# Nanobody variants against a GIY-YIG nuclease family protein

The target is a GIY-YIG nuclease family protein from Alphaproteobacteria: MNKDDRKAAITAYKERKPKAAIYAIRCTAADALWVGPTLNPDSVQNRIWFTLRFGNHPNRDLQQAWTAHGADAFAIETLELFEPDADRYLRDNQLKDRAAHWRSKLDARPV

The starting nanobody, numbered sequentially: QLQLVESGGGLVQAGGSLRLSCTASGFTGAMGWFRQGPGKEREFVASITGDGSTTYYADSVKGRFTISRDNAKNTLYLQMNSLKSEDTAVYYCAAMELKWDDDNDDYSPTVYWGKGTRVTVSS

The two are predicted to dock like this:
Amino acid sequence: MNKDDRKAAITAYKERKPKAAIYAIRCTAADALWVGPTLNPDSVQNRIWFTLRFGNHPNRDLQQAWTAHGADAFAIETLELFEPDADRYLRDNQLKDRAAHWRSKLDARPV
Amino acid sequence: QLQLVESGGGLVQAGGSLRLSCTASGFTGAMGWFRQGPGKEREFVASITGDGSTTYYADSVKGRFTISRDNAKNTLYLQMNSLKSEDTAVYYCAAMELKWDDDNDDYSPTVYWGKGTRVTVSS
Repeated sequence: MNKDDRKAAITAYKERKPKAAIYAIRCTAADALWVGPTLNPDSVQNRIWFTLRFGNHPNRDLQQAWTAHGADAFAIETLELFEPDADRYLRDNQLKDRAAHWRSKLDARPV
Repeated sequence: QLQLVESGGGLVQAGGSLRLSCTASGFTGAMGWFRQGPGKEREFVASITGDGSTTYYADSVKGRFTISRDNAKNTLYLQMNSLKSEDTAVYYCAAMELKWDDDNDDYSPTVYWGKGTRVTVSS
């Protein structure tokens, strides 16, 4: 790899942006849908599933559905991937606004 | 730093009973028990909310095990009755803290694990 190729590779890596997502949790047995945002789309399922298995999810409605129907009745899907704003204030509003859009569109509950 | 100390494990005959304890000084959040049998993955057993008002059980232990806590003593209990050979495992105390994480604009769980206490059920 010559000097120019290496410099280009380093620049591309530095310009790589983190991804955020809006996700949906679906319980088919309850015909129920919850939508929320995340800055960590690669780990969001593991975090939520672990919390639900523990019985300590702060959303009582979601936790009750999990307890009644079990993990096999649940799925998670990504509704939207996007680049979060670099400014924290704008990023937090971006997460809120995009999640609210999907909740309204799908008649979904918050997570 | 939160430390979880389990006790009460041992050898017991099938049909017998055993009571596990876990001390967790100063912790007020949700707690629970997990177990890992030989050659198996760690699995959920039971959990209880911080105030003790709500409990959850794995199907395999419902009706046989009772989780409880005494917050004045910072102690979590698991009463295990009608024990079966399938209950043989290392039992882990777990404490889950959910904290708002400003950097991620979300709640983030932190789970603290004990070292475990061994339960062997002989037939």

However plausible they look, all structures and binding effects here are computed, not measured.

## Tyr107→Asn

Problem: What does Tyr107→Asn do to the strength of the complex?

Solution: It is predicted to weaken it. Tyr107 only grazes target Arg47, yet the variant cannot be placed reliably, which so faint a contact does not explain. The start remains the running best.

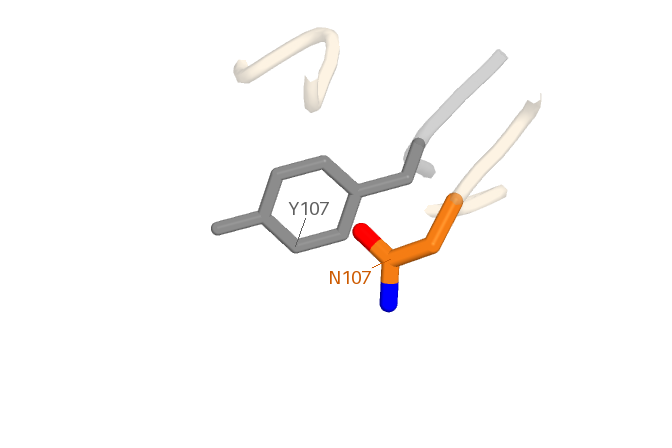
Tyr107→Asn, old side chain gray and new orange, with no target residue (otherwise blue) near enough to draw. Throughout, dashed lines are the polar contacts of just the one model drawn; some don't hold up in repeat predictions, and the text doesn't count them.

## Tyr56→Ser and Asn104→Val

Problem: Are Tyr56→Ser and Asn104→Val bad news for binding?

Solution: No, the prediction is neutral. Tyr56 rests against target Gly55, Gln63 and Thr67, whereas serine only brushes target Arg53. Val104 trades a hydrogen bond to target Asn40 for packing against Asn40 and Arg47. Gains may offset losses, and neither swap is kept.

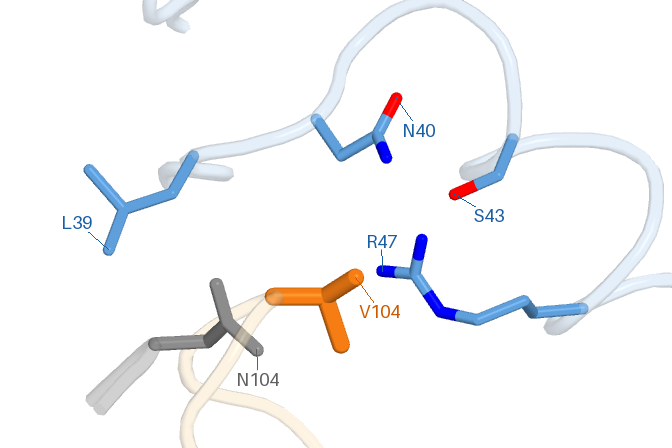
Asn104→Val with target Leu39, Asn40, Ser43 and Arg47.

## Ala30→Trp and Met31→Glu

Problem: In what direction, if any, would Ala30→Trp and Met31→Glu move binding?

Solution: Downward, in the model. Ala30 sits against target Phe54 and Asn56, and Met31 skims that phenylalanine. The variant has no dependable placement; added bulk or charge could be responsible.

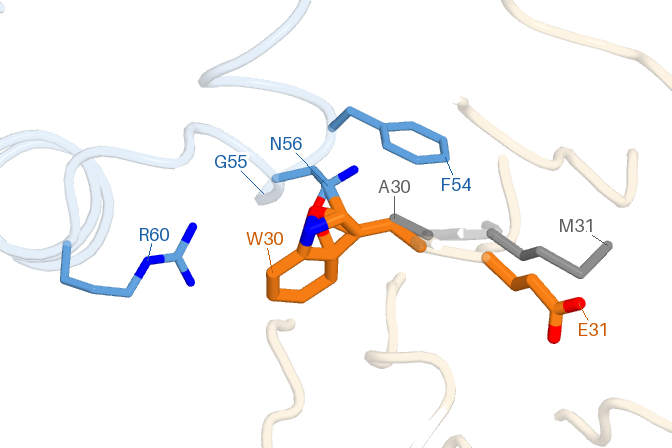
Ala30→Trp and Met31→Glu with target Phe54, Gly55, Asn56 and Arg60.

## Asp103→Tyr and Asp105→Ala

Problem: What do Asp103→Tyr and Asp105→Ala do to the complex's strength?

Solution: Nothing notable is predicted. Tyr103 gains packing and a backbone hydrogen bond with target Asn40. Ala105 removes a negative charge near target Asp92 and meets target Leu39 instead of Leu95. Binder Tyr56, however, loses target Gln63. Neither swap is kept.

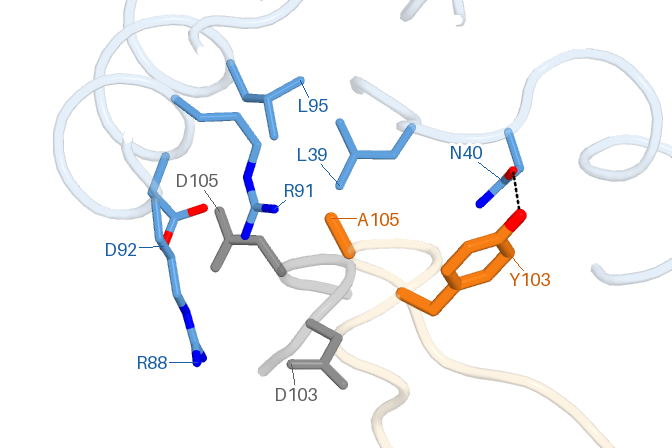
Asp103→Tyr and Asp105→Ala with target Leu39, Asn40, Asp92 and Leu95.

## Ser47→Tyr and Asp103→Tyr

Problem: Do Ser47→Tyr and Asp103→Tyr spell trouble for binding?

Solution: Yes, predicted binding suffers badly, and no trustworthy complex emerges. Binder Ser47 nestles against target Phe54 and hydrogen-bonds to its backbone, while Asp103 makes only glancing contacts. Since the previous variant tolerates Tyr103, crowding by Tyr47 is the likelier cause.

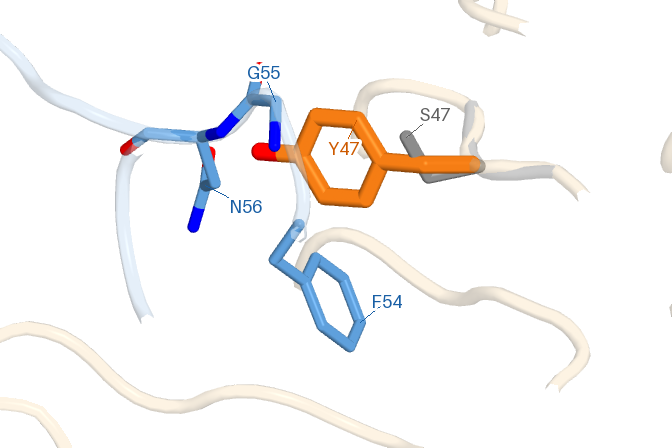
Ser47→Tyr, laid onto the earlier pose, with target Phe54, Gly55 and Asn56.

## Ser47→Asp

Problem: Which way, if any, would Ser47→Asp move binding?

Solution: Sharply downward, by prediction, leaving the binder's placement uncertain. Serine's small hydroxyl suits the backbone of target Phe54, where a charged carboxylate would be costly to bury. The site probably needs something both small and neutral.

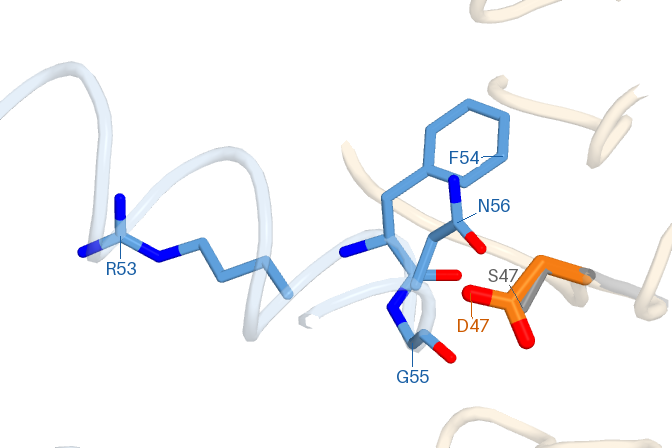
Ser47→Asp, laid onto the earlier pose, with target Arg53, Phe54, Gly55 and Asn56.

## Thr49→Asn and Pro109→Met

Problem: What do Thr49→Asn and Pro109→Met do to the complex's strength?

Solution: They are predicted to increase it. Pro109 lies against target Arg47, and the longer methionine also reaches target Phe50, a good partner for a nonpolar chain. Binder position 49 has no lasting contact before or after, though this pair alone cannot apportion credit. Both swaps enter the running best.

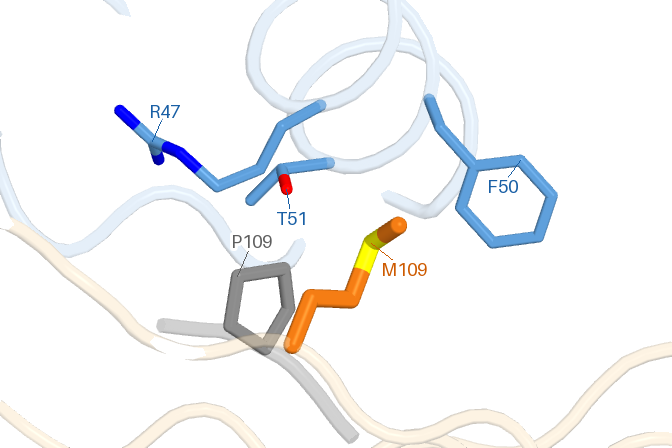
Pro109→Met with target Arg47, Phe50 and Thr51.

## Gly32→Val

Problem: Is Gly32→Val bad news for binding?

Solution: Yes, modelled binding falls steeply. Gly32 lightly touches target Phe54, and with valine the binder finds no convincing fit. Having no side chain, glycine probably leaves room for the target's ring.

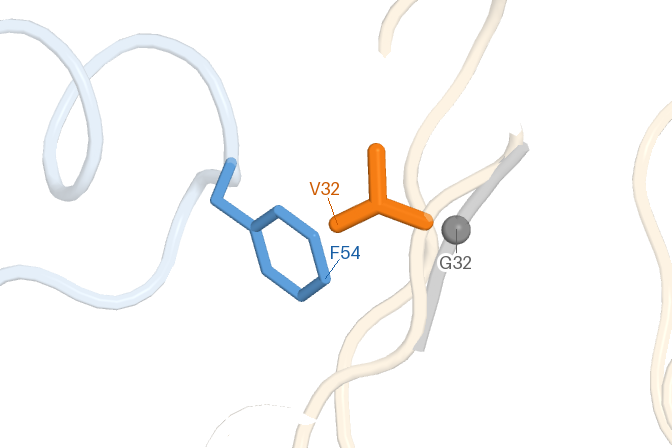
Gly32→Val, laid onto the earlier pose, with target Phe54.

## Met109→Pro

Problem: In what direction, if any, would Met109→Pro move binding?

Solution: Downward, the model says. Here proline touches target Arg47 and Phe50, as methionine does, but binder Ala30 loses target Phe54 and binder Asp103 loses its backbone hydrogen bond to target Arg91. Binder Asn104 regains its bond to target Asn40. Because Asn49 stays, methionine itself appears to matter, perhaps by seating the whole binder better.

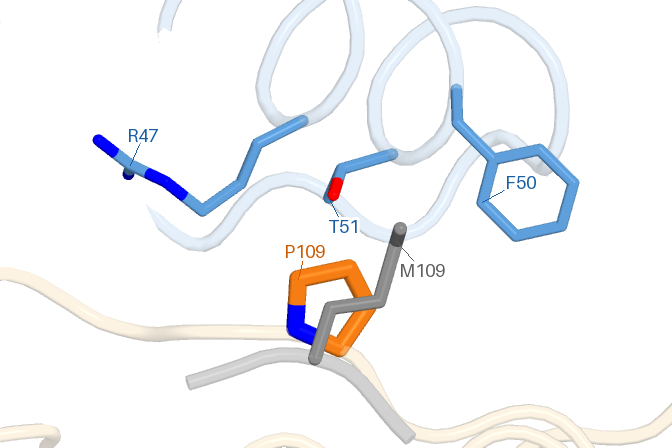
Met109→Pro with target Arg47, Phe50 and Thr51.

## Met96→Asn

Problem: What does Met96→Asn do to the strength of the complex?

Solution: It strengthens the modelled complex. Asparagine gives up target Thr51 but keeps methionine's packing against Phe50, Phe54 and Asn56. It adds side-chain and backbone hydrogen bonds with target Asn56, so satisfying this polar neighbour of the aromatic patch plausibly explains the gain. Asn96 joins the running best.

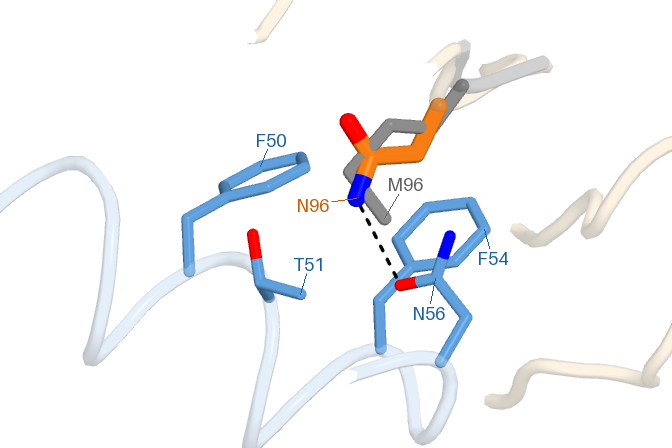
Met96→Asn with target Phe50, Thr51, Phe54 and Asn56.

## Tyr56→Phe and Asn104→Ser

Problem: Are Tyr56→Phe and Asn104→Ser bad news for binding?

Solution: Yes, binding is expected to suffer. Phenylalanine preserves the ring's contacts with target Gly55 and Thr67, while Ser104 loses asparagine's contact with target Leu39. That points toward position 104, although tyrosine's missing hydroxyl may also count.

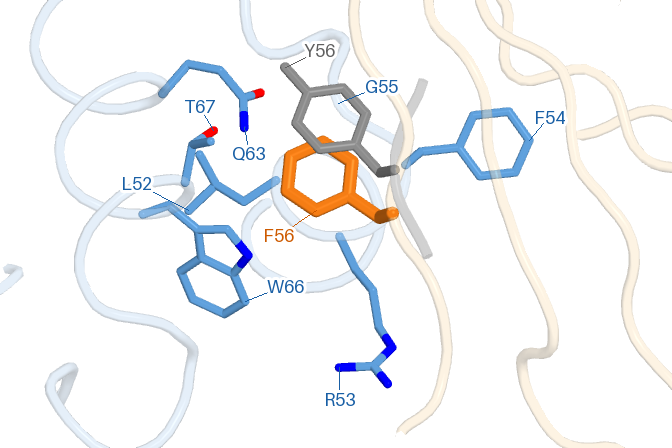
Tyr56→Phe with target residues including Gly55, Gln63 and Thr67.

## Leu98→Asp

Problem: Which way, if any, would Leu98→Asp move binding?

Solution: Far downward, in the prediction. Leu98 covers target Asn56 and Pro58, and the variant has no reliable docking. Proline's nonpolar ring offers nothing to offset a buried charge, which probably makes aspartate a poor substitute.

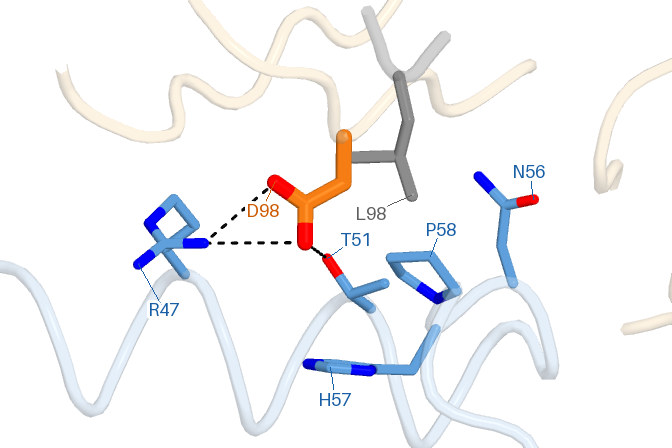
Leu98→Asp with target residues including Asn56, His57 and Pro58.

## Ser47→Lys and Asn96→Pro

Problem: What do Ser47→Lys and Asn96→Pro do to the complex's strength?

Solution: They greatly reduce its predicted strength and leave its geometry unresolved. Both original residues touch target Phe54 and supply hydrogen bonds. Lysine is long and charged, while proline lacks both asparagine's amide and a backbone NH, so either swap could be responsible.

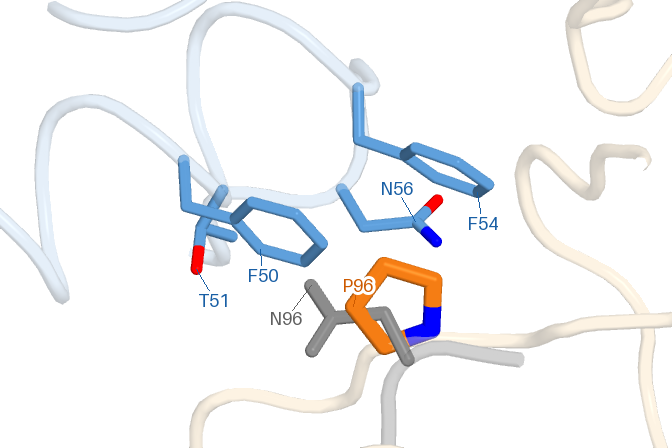
Asn96→Pro with target Phe50, Thr51, Phe54 and Asn56.

## Asp103→Glu and Tyr107→Glu

Problem: Do Asp103→Glu and Tyr107→Glu spell trouble for binding?

Solution: Yes, computed binding drops heavily. Position 103 loses its salt bridge to target Arg88 and backbone hydrogen bond to target Arg91. Glu107 gains a salt bridge to target Arg47, but target Pro58 loses contact with both binder residue 107 and Leu98. The new charge pair apparently cannot repay those losses.

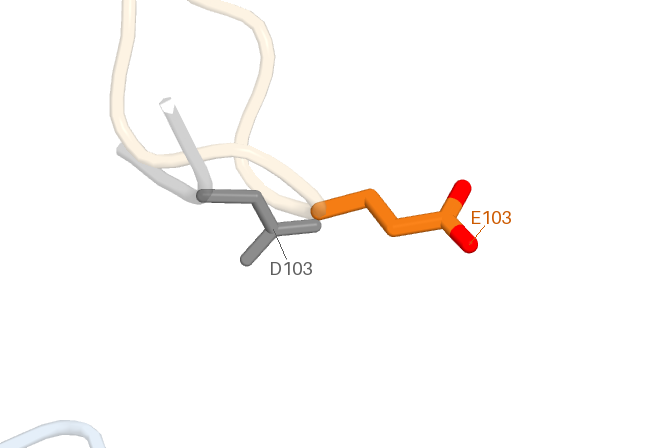
Asp103→Glu, the old binder laid onto the new pose, with no target residue near enough to draw.

## Tyr56→Leu and Ala95→Tyr

Problem: In what direction, if any, would Tyr56→Leu and Ala95→Tyr move binding?

Solution: Downward, as modelled. Leu56 keeps target Thr67 but exchanges Gly55 for Arg53, and residue 95 still only grazes target Phe54. Binder Ser47 shifts its hydrogen bond to the backbone of target Arg53, and Asn96 loses packing against target Phe50 and Asn56. The pair seems to unsettle the central fit.

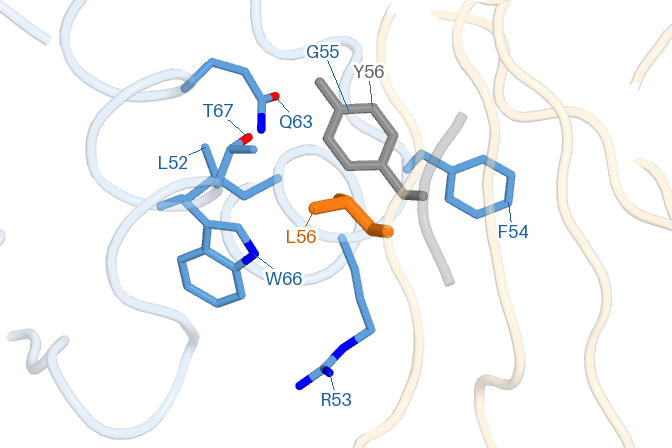
Tyr56→Leu with target residues including Arg53, Gly55 and Thr67.

## Leu98→Tyr and Tyr107→Lys

Problem: What do Leu98→Tyr and Tyr107→Lys do to the complex's strength?

Solution: A large drop is predicted, with no clear binding arrangement. Leu98 and Tyr107 both lean on target Pro58. Enlarging one and charging the other may spoil that shared packing, though their effects cannot be separated.

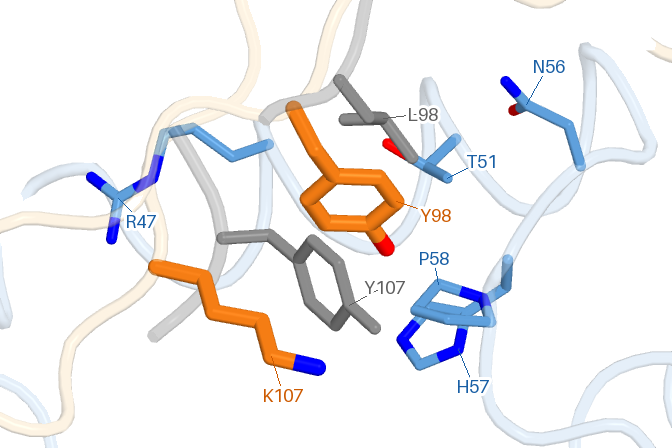
Leu98→Tyr and Tyr107→Lys with target Arg47, Thr51, Asn56, His57 and Pro58.

## Leu98→Ile and Asp102→Ser

Problem: Are Leu98→Ile and Asp102→Ser bad news for binding?

Solution: Yes, predicted binding declines. Isoleucine still meets target Asn56 and Pro58, and Ser102 loses only a faint touch on target Arg88. However, backbone hydrogen bonds vanish between binder Asn96 and target Asn56, and between binder Asp103 and target Arg91. Either swap might reshape the binder's loop.

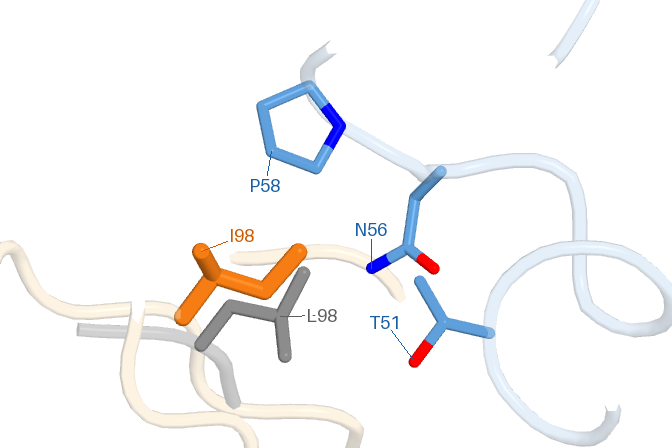
Leu98→Ile with target Thr51, Asn56 and Pro58.

## Asp103→Ser and Asn104→Ile

Problem: Which way, if any, would Asp103→Ser and Asn104→Ile move binding?

Solution: Upward, by prediction. Ser103 gives up target Arg88 and Arg91 to hydrogen-bond with target Asp92, which aspartate would tend to repel. Ile104 leaves target Leu39 for Asp92 and nonpolar Leu95. Target Lys96 gains a backbone hydrogen bond with binder Asp102 and a salt bridge with binder Asp105, while Tyr107 reaches target Arg47. Together the swaps seem to settle the loop against a target helix, and both enter the running best.

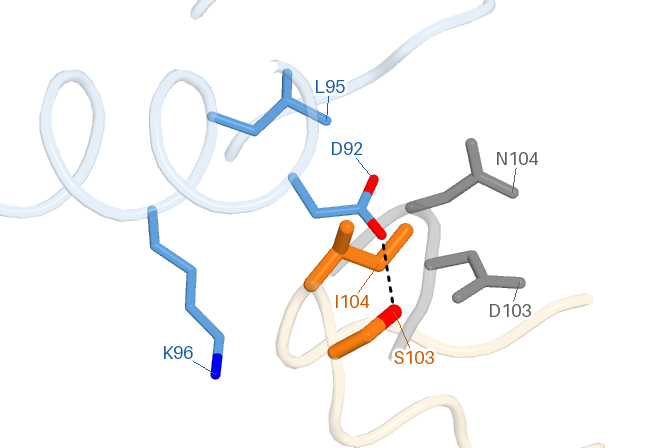
Asp103→Ser and Asn104→Ile, the old binder laid onto the new pose, with target Asp92, Leu95 and Lys96.

## Thr49→Asn, Met96→Asn, Asp103→Ser, Asn104→Ile and Pro109→Met together

The overall best carries these swaps, has a confidently modelled interface and is predicted to bind far better than the start.

Its sequence: QLQLVESGGGLVQAGGSLRLSCTASGFTGAMGWFRQGPGKEREFVASINGDGSTTYYADSVKGRFTISRDNAKNTLYLQMNSLKSEDTAVYYCAANELKWDDSIDDYSMTVYWGKGTRVTVSS

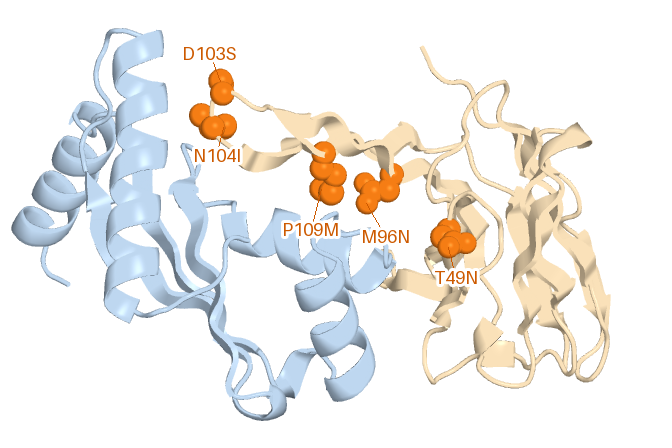
The whole final complex, target pale blue and binder pale orange, with side chains that differ from the start as orange spheres.

## What this target wants

The predictions favor a close fit around target Phe50 and Phe54. Binder Phe34, Met109, Val111 and Trp113 give Phe50 nonpolar cover, while small residues at 30, 32 and 47 appear to make room for Phe54. Neutral hydrogen bonders suit the edges: Ser47 for the target's backbone and Asn96 for its Asn56.

They also favor binder Leu98 and Tyr107 against target Pro58, and the pairing of small, polar Ser103 with nonpolar Ile104 near target Asp92 and Leu95. Acidic binder residues 105 and 106 complement target Lys96 and Arg47. Binder Tyr56 stays, though no variant tests it alone.

On the binder, the predictions argue against bulk at 32, bulk or charge at 47, a negative charge at 98, proline at 109 and losing the aromatic ring at 107.